# Substitutions in an antibody Fv designed against a hemerythrin

Target, hemerythrin from Bacteroidia: MSFITWKDSFSVGVPSIDDQHRKLVEMINNLYDEFYKGITDEFLGNLIKELEKYTVYHFSYEEKFMKLYSYNGFKEHKGEHDQFIEQIQGFKTTVSKDNKTAVIDFATFLKNWLLKHIMGTDKKYSKLFSEKELY

Starting Fv, with heavy (H:) and light (L:) chains each numbered sequentially: VH: EVQLVESGGGLVQPGGSLRLSCAASGFTFDDSSMHWVRQAPGKGLEWVARIIPLVDLTRYADSVKGRFTISADTSKNTAYLQMNSLRAEDTAVYYCAKVYLPLGTYFFDVWGQGTLVTVSS VL: DIQMTQSPSSLSASVGDRVTITCRASQDIYSDGKNYLAWYQQKPGKAPKLLIYWASNLQSGVPSRFSGSGSGTDFTLTISSLQPEDFATYYCQQYRRGIRTFGQGTKVEIK

All structures and effects on binding described here are computed predictions, not measurements.

## Step 1: L:Y36R

Consider L:Y36R, which is predicted to improve binding greatly. This CDR-L1 position only grazes target Glu131, both before and after, but L:Tyr95 in CDR-L3 gains packing and a hydrogen bond with target Glu133. A positive charge may suit this glutamate-bearing loop, although the arginine forms no salt bridge. The variant becomes the working design.

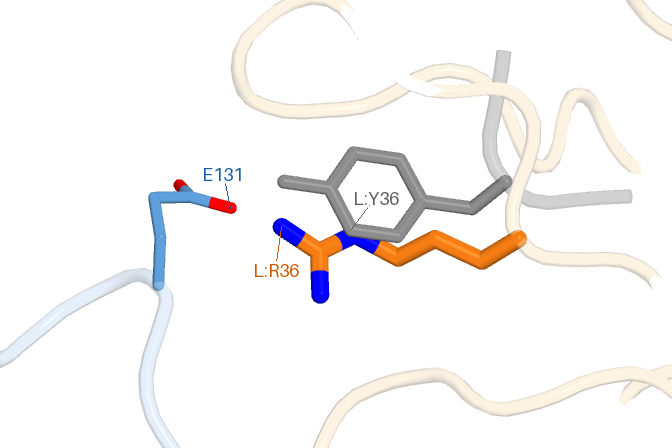
L:Y36R beside target Glu131, with the old side chain in gray, the new one in orange and target residues in blue. Only one of the repeated predictions is pictured each time, with dashes for its possible hydrogen bonds; the text follows the consensus of the predictions, so the two can differ.

## Step 2: L:G98D

Variant L:G98D, modelled against the target, shows a large loss in predicted affinity. L:Gly98 in CDR-L3 lightly touches target Tyr135, whereas the aspartate variant cannot be placed reliably. Added bulk or a negative charge near target Glu133 may be responsible. Glycine stays.

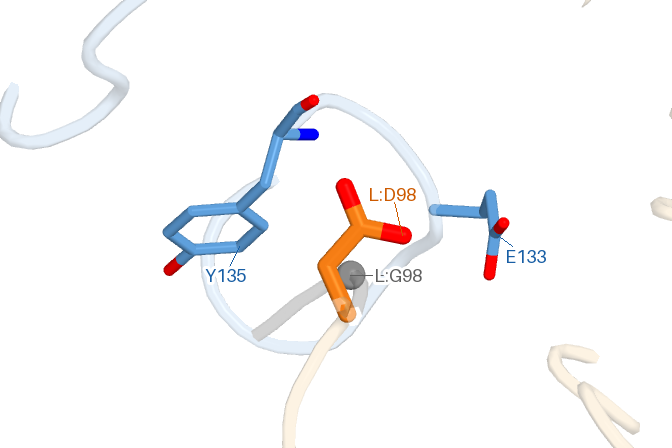
L:G98D overlaid on the earlier pose, with target Glu133 and Tyr135.

## Step 3: L:S31N and L:R97W

Taken together, L:S31N and L:R97W appear to disfavor binding strongly in the prediction. L:Ser31 in CDR-L1 hydrogen-bonds to target Glu131, and L:Arg97 in CDR-L3 rests against target Tyr135. The variant has no dependable binding pose and is dropped. Either a displaced hydrogen bond or a bulky ring replacing a positive charge could account for this.

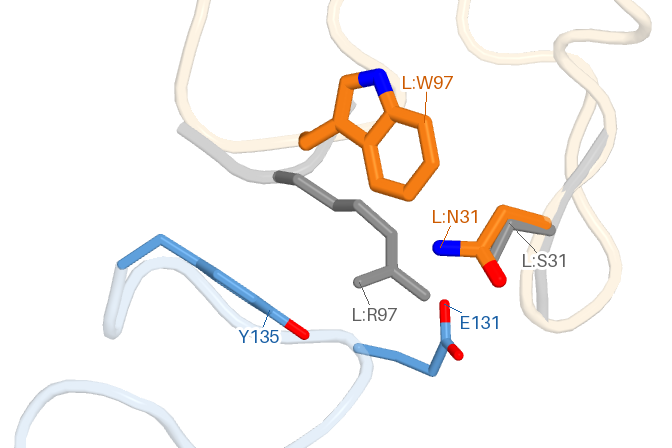
L:S31N and L:R97W overlaid on the earlier pose, with target Glu131 and Tyr135.

## Step 4: H:V55E and L:R36K

H:V55E with L:R36K makes the Fv bind much worse, as modelled. H:Val55 in CDR-H2 sits against target Tyr61, Lys64 and Phe65, a largely aromatic helical patch where burying a carboxylate would probably be costly. The lysine at L:36 keeps the charge near target Glu131 and seems milder, but no reliable complex emerges and the effects cannot be separated. Neither is kept.

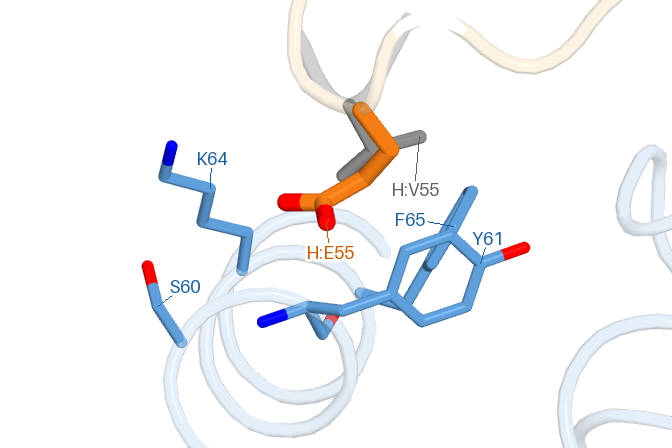
H:V55E overlaid on the earlier pose, with target Ser60, Tyr61, Lys64 and Phe65.

## Step 5: H:G104M

Engineered into the working design, H:G104M is expected to loosen binding sharply. H:Gly104 in CDR-H3 has no persistent target contact and the variant's placement is uncertain, so contacts do not explain the result. The loop may need glycine's backbone freedom or small size. Glycine is retained.

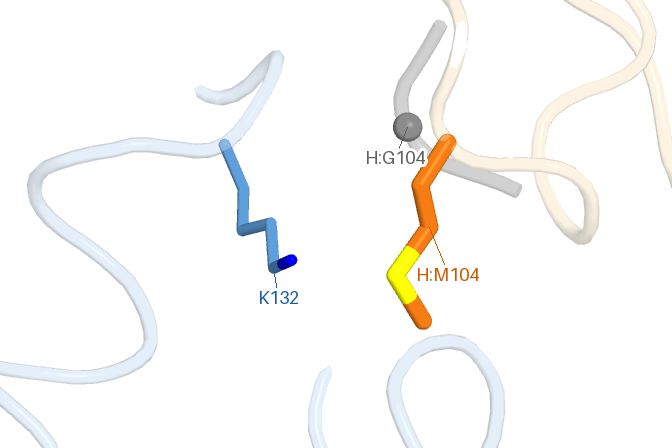
H:G104M overlaid on the earlier pose, with target Lys132.

## Step 6: H:R50F and H:L54Q

The variant carrying H:R50F and H:L54Q, both in CDR-H2, is predicted to bind far less tightly than the working design. H:Arg50 forms a salt bridge with target Glu133 and a hydrogen bond to the Tyr135 backbone, neither of which a phenylalanine side chain can supply. H:Leu54 lies against target Lys64 and Leu68, where glutamine offers less nonpolar surface. Either change could explain the absence of a convincing pose, and both are discarded.

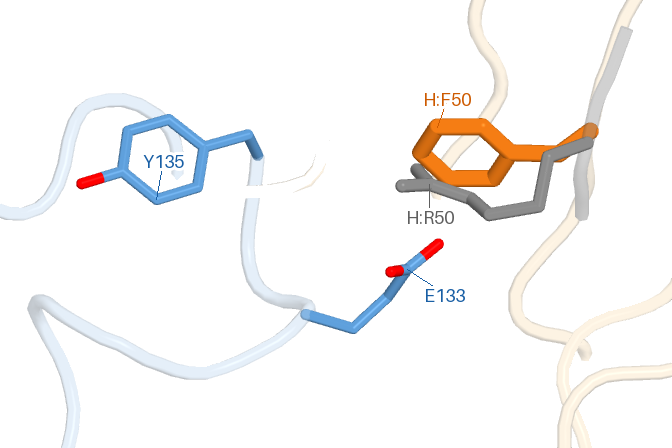
H:R50F overlaid on the earlier pose, with target Glu133 and Tyr135.

## Step 7: H:L57P and H:Y106L

Consider H:L57P with H:Y106L, a pair predicted to worsen binding greatly. H:Leu57 in CDR-H2 contacts target Leu134, and H:Tyr106 in CDR-H3 covers target Lys132 and Glu133. Proline may distort the first loop, while leucine removes a flat ring from the second. The variant has no trustworthy pose and is set aside, with the cause unresolved.

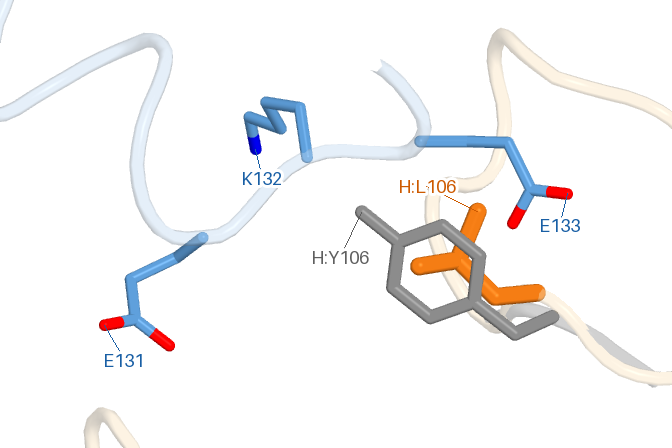
H:Y106L overlaid on the earlier pose, with target Glu131, Lys132 and Glu133.

## Step 8: L:R97V

Variant L:R97V gives a large loss in computed affinity. L:Arg97 leans on target Tyr135, and with valine the Fv finds no well-defined position. Since step 3 also removes this arginine, its long, positively charged side chain may matter near the acidic loop. It remains in place.

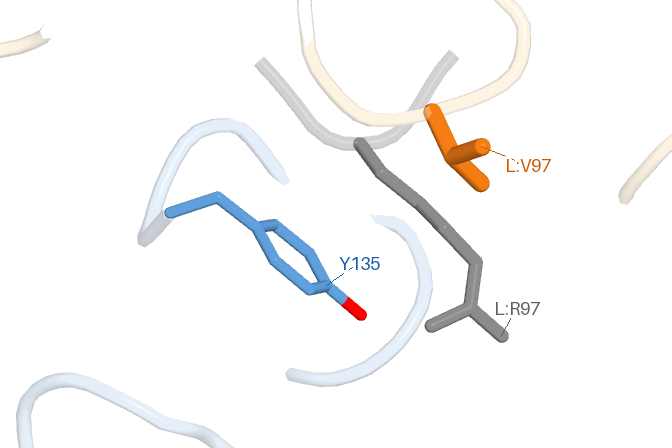
L:R97V overlaid on the earlier pose, with target Tyr135.

## Step 9: H:Y106F and L:Y95R

Taken as a pair, H:Y106F and L:Y95R appear to favor binding in the model. H:Phe106 keeps the tyrosine's contacts with target Lys132 and Glu133 and adds Tyr69. Where L:Tyr95 engaged only Glu133, L:Arg95 forms salt bridges with both Glu131 and Glu133, and hydrogen-bonds to Tyr135 and the Glu131 backbone.

Elsewhere, H:Asp31 in CDR-H1 reaches target Leu68, while H:Arg50 stops packing against Glu133 and L:Arg97 against Tyr135. Charge complementarity is a plausible source of the gain, but neither substitution is tested alone. Both enter the working design.

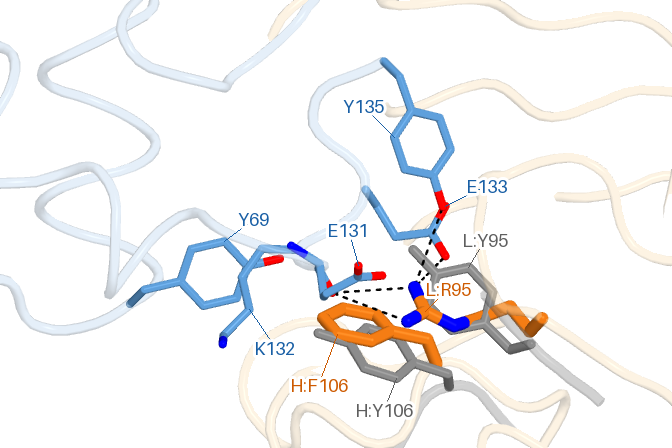
H:Y106F and L:Y95R with target Tyr69, Glu131, Lys132, Glu133 and Tyr135.

## Step 10: L:R36Y and L:G98D

L:R36Y with L:G98D makes the Fv bind much worse in the prediction. In the working design, L:Arg36 now packs against target Glu131, and the L:Gly98 backbone hydrogen-bonds to target Tyr135. The pair removes a positive charge and adds a negative one beside an acidic loop, which may be why no reliable pose results. Neither is carried forward.

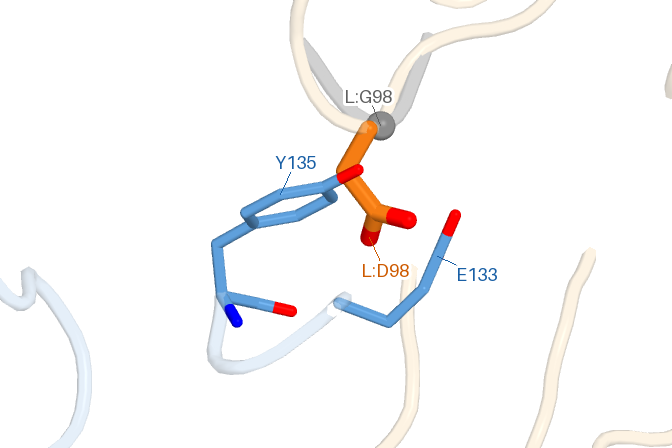
L:G98D overlaid on the earlier pose, with target Glu133 and Tyr135.

## Step 11: L:G98D

Introduced alone into the current working design, L:G98D is predicted to loosen binding. The aspartate rests against target Tyr135 but lacks the glycine's backbone hydrogen bond, and L:Ser31 stops packing against target Glu131. The loss is smaller than in step 10, suggesting that the reversion at L:36 adds a cost of its own. Glycine again stays.

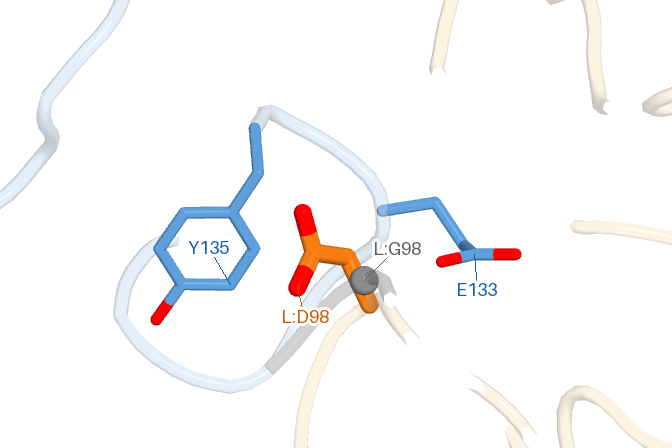
L:G98D with target Glu133 and Tyr135.

## Step 12: L:R95K

The L:R95K variant is expected to bind about as tightly as the working design. Lysine keeps the hydrogen bond to the target Glu131 backbone but gives up the salt bridges and the bond to Tyr135. Neighboring residues may compensate, as L:Arg96 pairs with Glu131 and L:Arg97 returns to Tyr135. Positive charge in this region thus seems more important than the exact network. The working design keeps arginine.

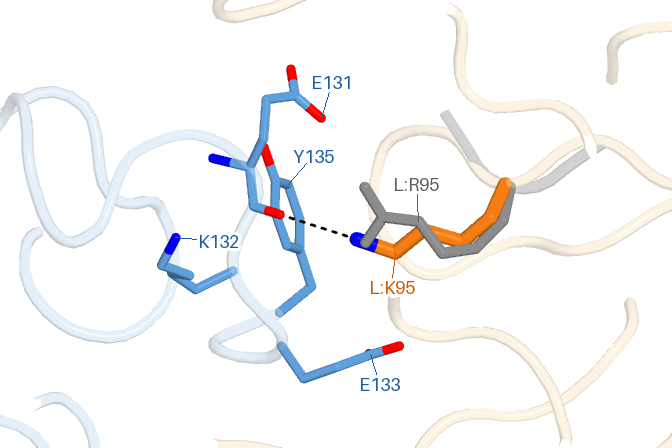
L:R95K with target Glu131, Lys132, Glu133 and Tyr135.

## Step 13: H:L101M and H:L103T

Consider H:L101M with H:L103T, both in CDR-H3, which together are predicted to improve binding. H:Leu101 touches target Leu68, Tyr69 and Glu133, whereas methionine keeps only Leu68. Neither residue at H:103 contacts the target consistently. Packing is also lost between H:Ile52 and Glu133, H:Phe106 and Tyr69, and L:Ser31 and Glu131.

These contacts do not explain the gain. Methionine's flexibility or a more polar residue at H:103 might help the loop settle. Both substitutions join the working design.

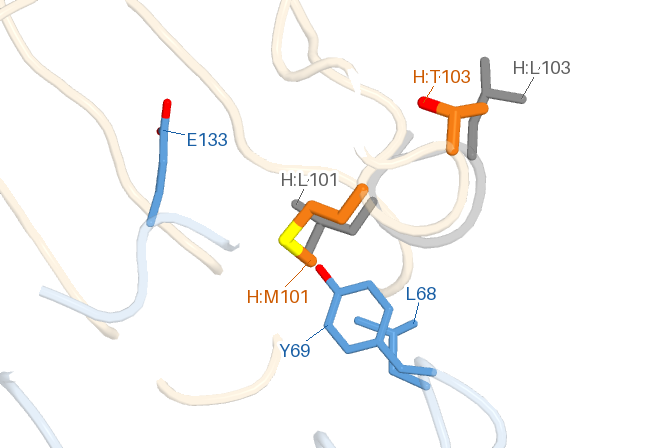
H:L101M and H:L103T with target Leu68, Tyr69 and Glu133.

## Step 14: H:L54Y and H:P102A

The variant combining H:L54Y and H:P102A shows a large loss in predicted affinity. H:Leu54 fits against target Lys64 and Phe65, and H:Pro102 in CDR-H3 against target Leu68. Tyrosine may crowd the helix, while alanine gives up proline's surface and rigidity. The variant cannot be positioned with confidence, and neither change can be singled out. Both are dropped.

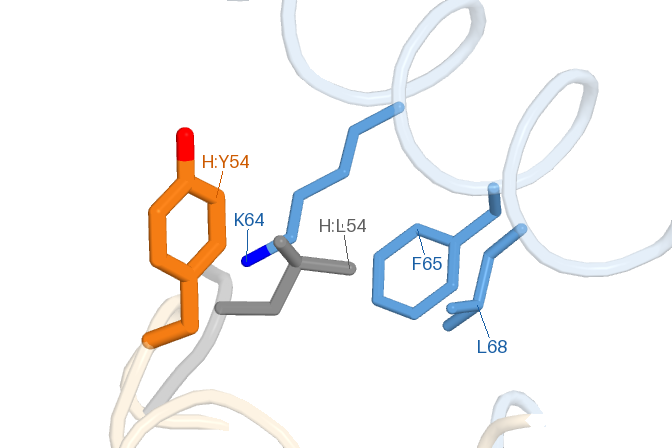
H:L54Y overlaid on the earlier pose, with target Lys64, Phe65 and Leu68.

## Step 15: H:R50V

Taken on its own, H:R50V appears to disfavor binding strongly in the model. H:Arg50 here hydrogen-bonds to the backbone of target Glu133 and Tyr135, whereas valine merely touches Tyr135. H:Ile52 and L:Arg100 gain contacts with Tyr135, and H:Leu57 loses target Leu134. As with the phenylalanine of step 6, a nonpolar side chain seems unable to replace a long, charged hydrogen-bond donor. Arginine is retained.

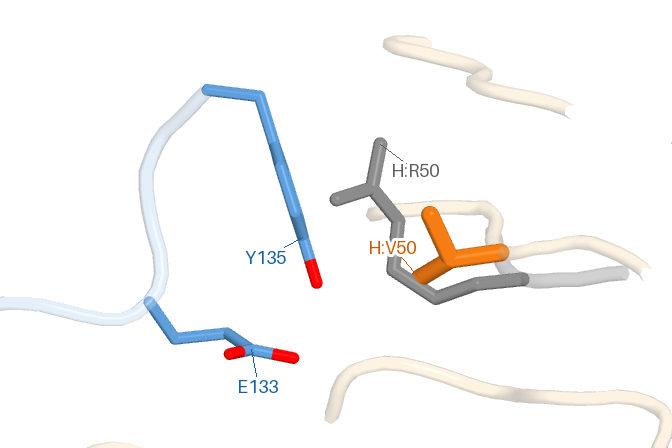
H:R50V with target Glu133 and Tyr135.

## Step 16: H:D31E and L:R95Y

H:D31E with L:R95Y makes the Fv bind worse, as computed. H:Glu31 meets target Leu68 just as the aspartate does, but L:Tyr95 only brushes target Glu133, without the arginine's salt bridges or its bond to the Glu131 backbone. H:Leu54 gains Leu68, and L:Asp32 packs against Glu131 while L:Arg36 no longer does. Lost charge at L:95 is the likelier cause, consistent with steps 9 and 12, although it is not isolated. Neither substitution is kept.

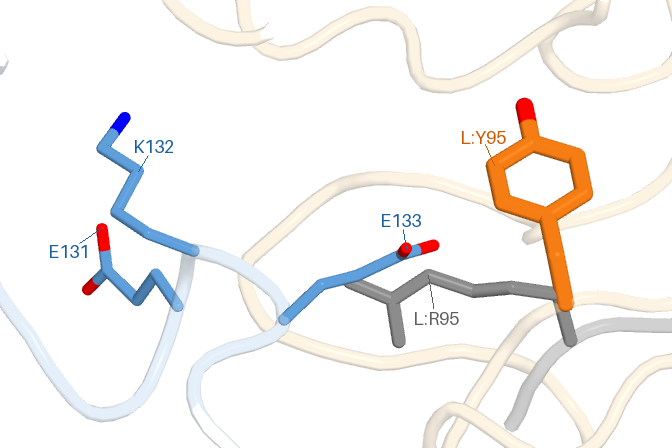
L:R95Y with target Glu131, Lys132 and Glu133.

## Final design

The best design is that of step 13, carrying H:L101M, H:L103T, H:Y106F, L:Y36R and L:Y95R. It is predicted to bind far better than the starting Fv, with a confidently modelled interface.

Final sequence: VH: EVQLVESGGGLVQPGGSLRLSCAASGFTFDDSSMHWVRQAPGKGLEWVARIIPLVDLTRYADSVKGRFTISADTSKNTAYLQMNSLRAEDTAVYYCAKVYMPTGTFFFDVWGQGTLVTVSS VL: DIQMTQSPSSLSASVGDRVTITCRASQDIYSDGKNRLAWYQQKPGKAPKLLIYWASNLQSGVPSRFSGSGSGTDFTLTISSLQPEDFATYYCQQRRRGIRTFGQGTKVEIK

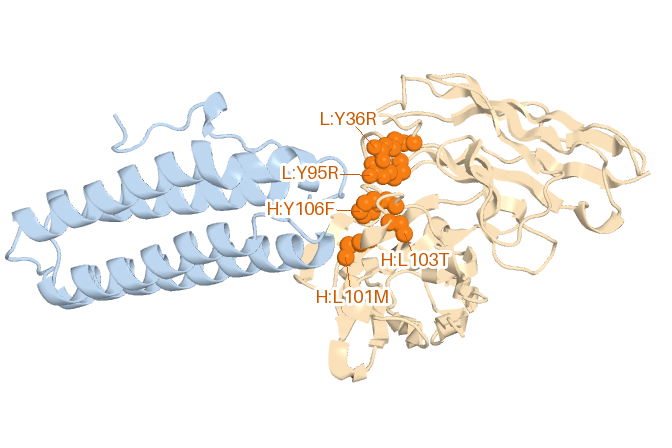
The final complex, with the target in pale blue, the Fv in pale orange and side chains that differ from the start as orange spheres.

## What the predictions favor

At the target's terminal loop, Glu131 to Tyr135, the predictions favor positive charge and hydrogen-bond donors. H:Arg50 holds the loop's backbone, L:Arg36 lies against Glu131, and L:Arg95 bridges Glu131 and Glu133, with lysine serving about equally at that position. L:Arg100 also pairs with Glu133, and L:Ser31 hydrogen-bonds to Glu131. An aromatic ring at H:106 covers Lys132 and Glu133, while H:Leu57 and H:Arg59 pack against the end of the loop. Nearby, L:Asp32 pairs with target Lys127.

On the helical patch of target Tyr61, Lys64, Phe65 and Leu68, the favored design presents moderately sized nonpolar side chains: H:Ile52, H:Leu54, H:Val55, H:Met101 and H:Pro102. Polar or bulkier replacements at H:54 and H:55 fare poorly, although they are tested only in pairs.

The clearest changes to avoid are valine at H:50 or L:97, aspartate at L:98 and methionine at H:104. L:Arg97 and the two glycines seem worth preserving even though they make little direct contact in the final model.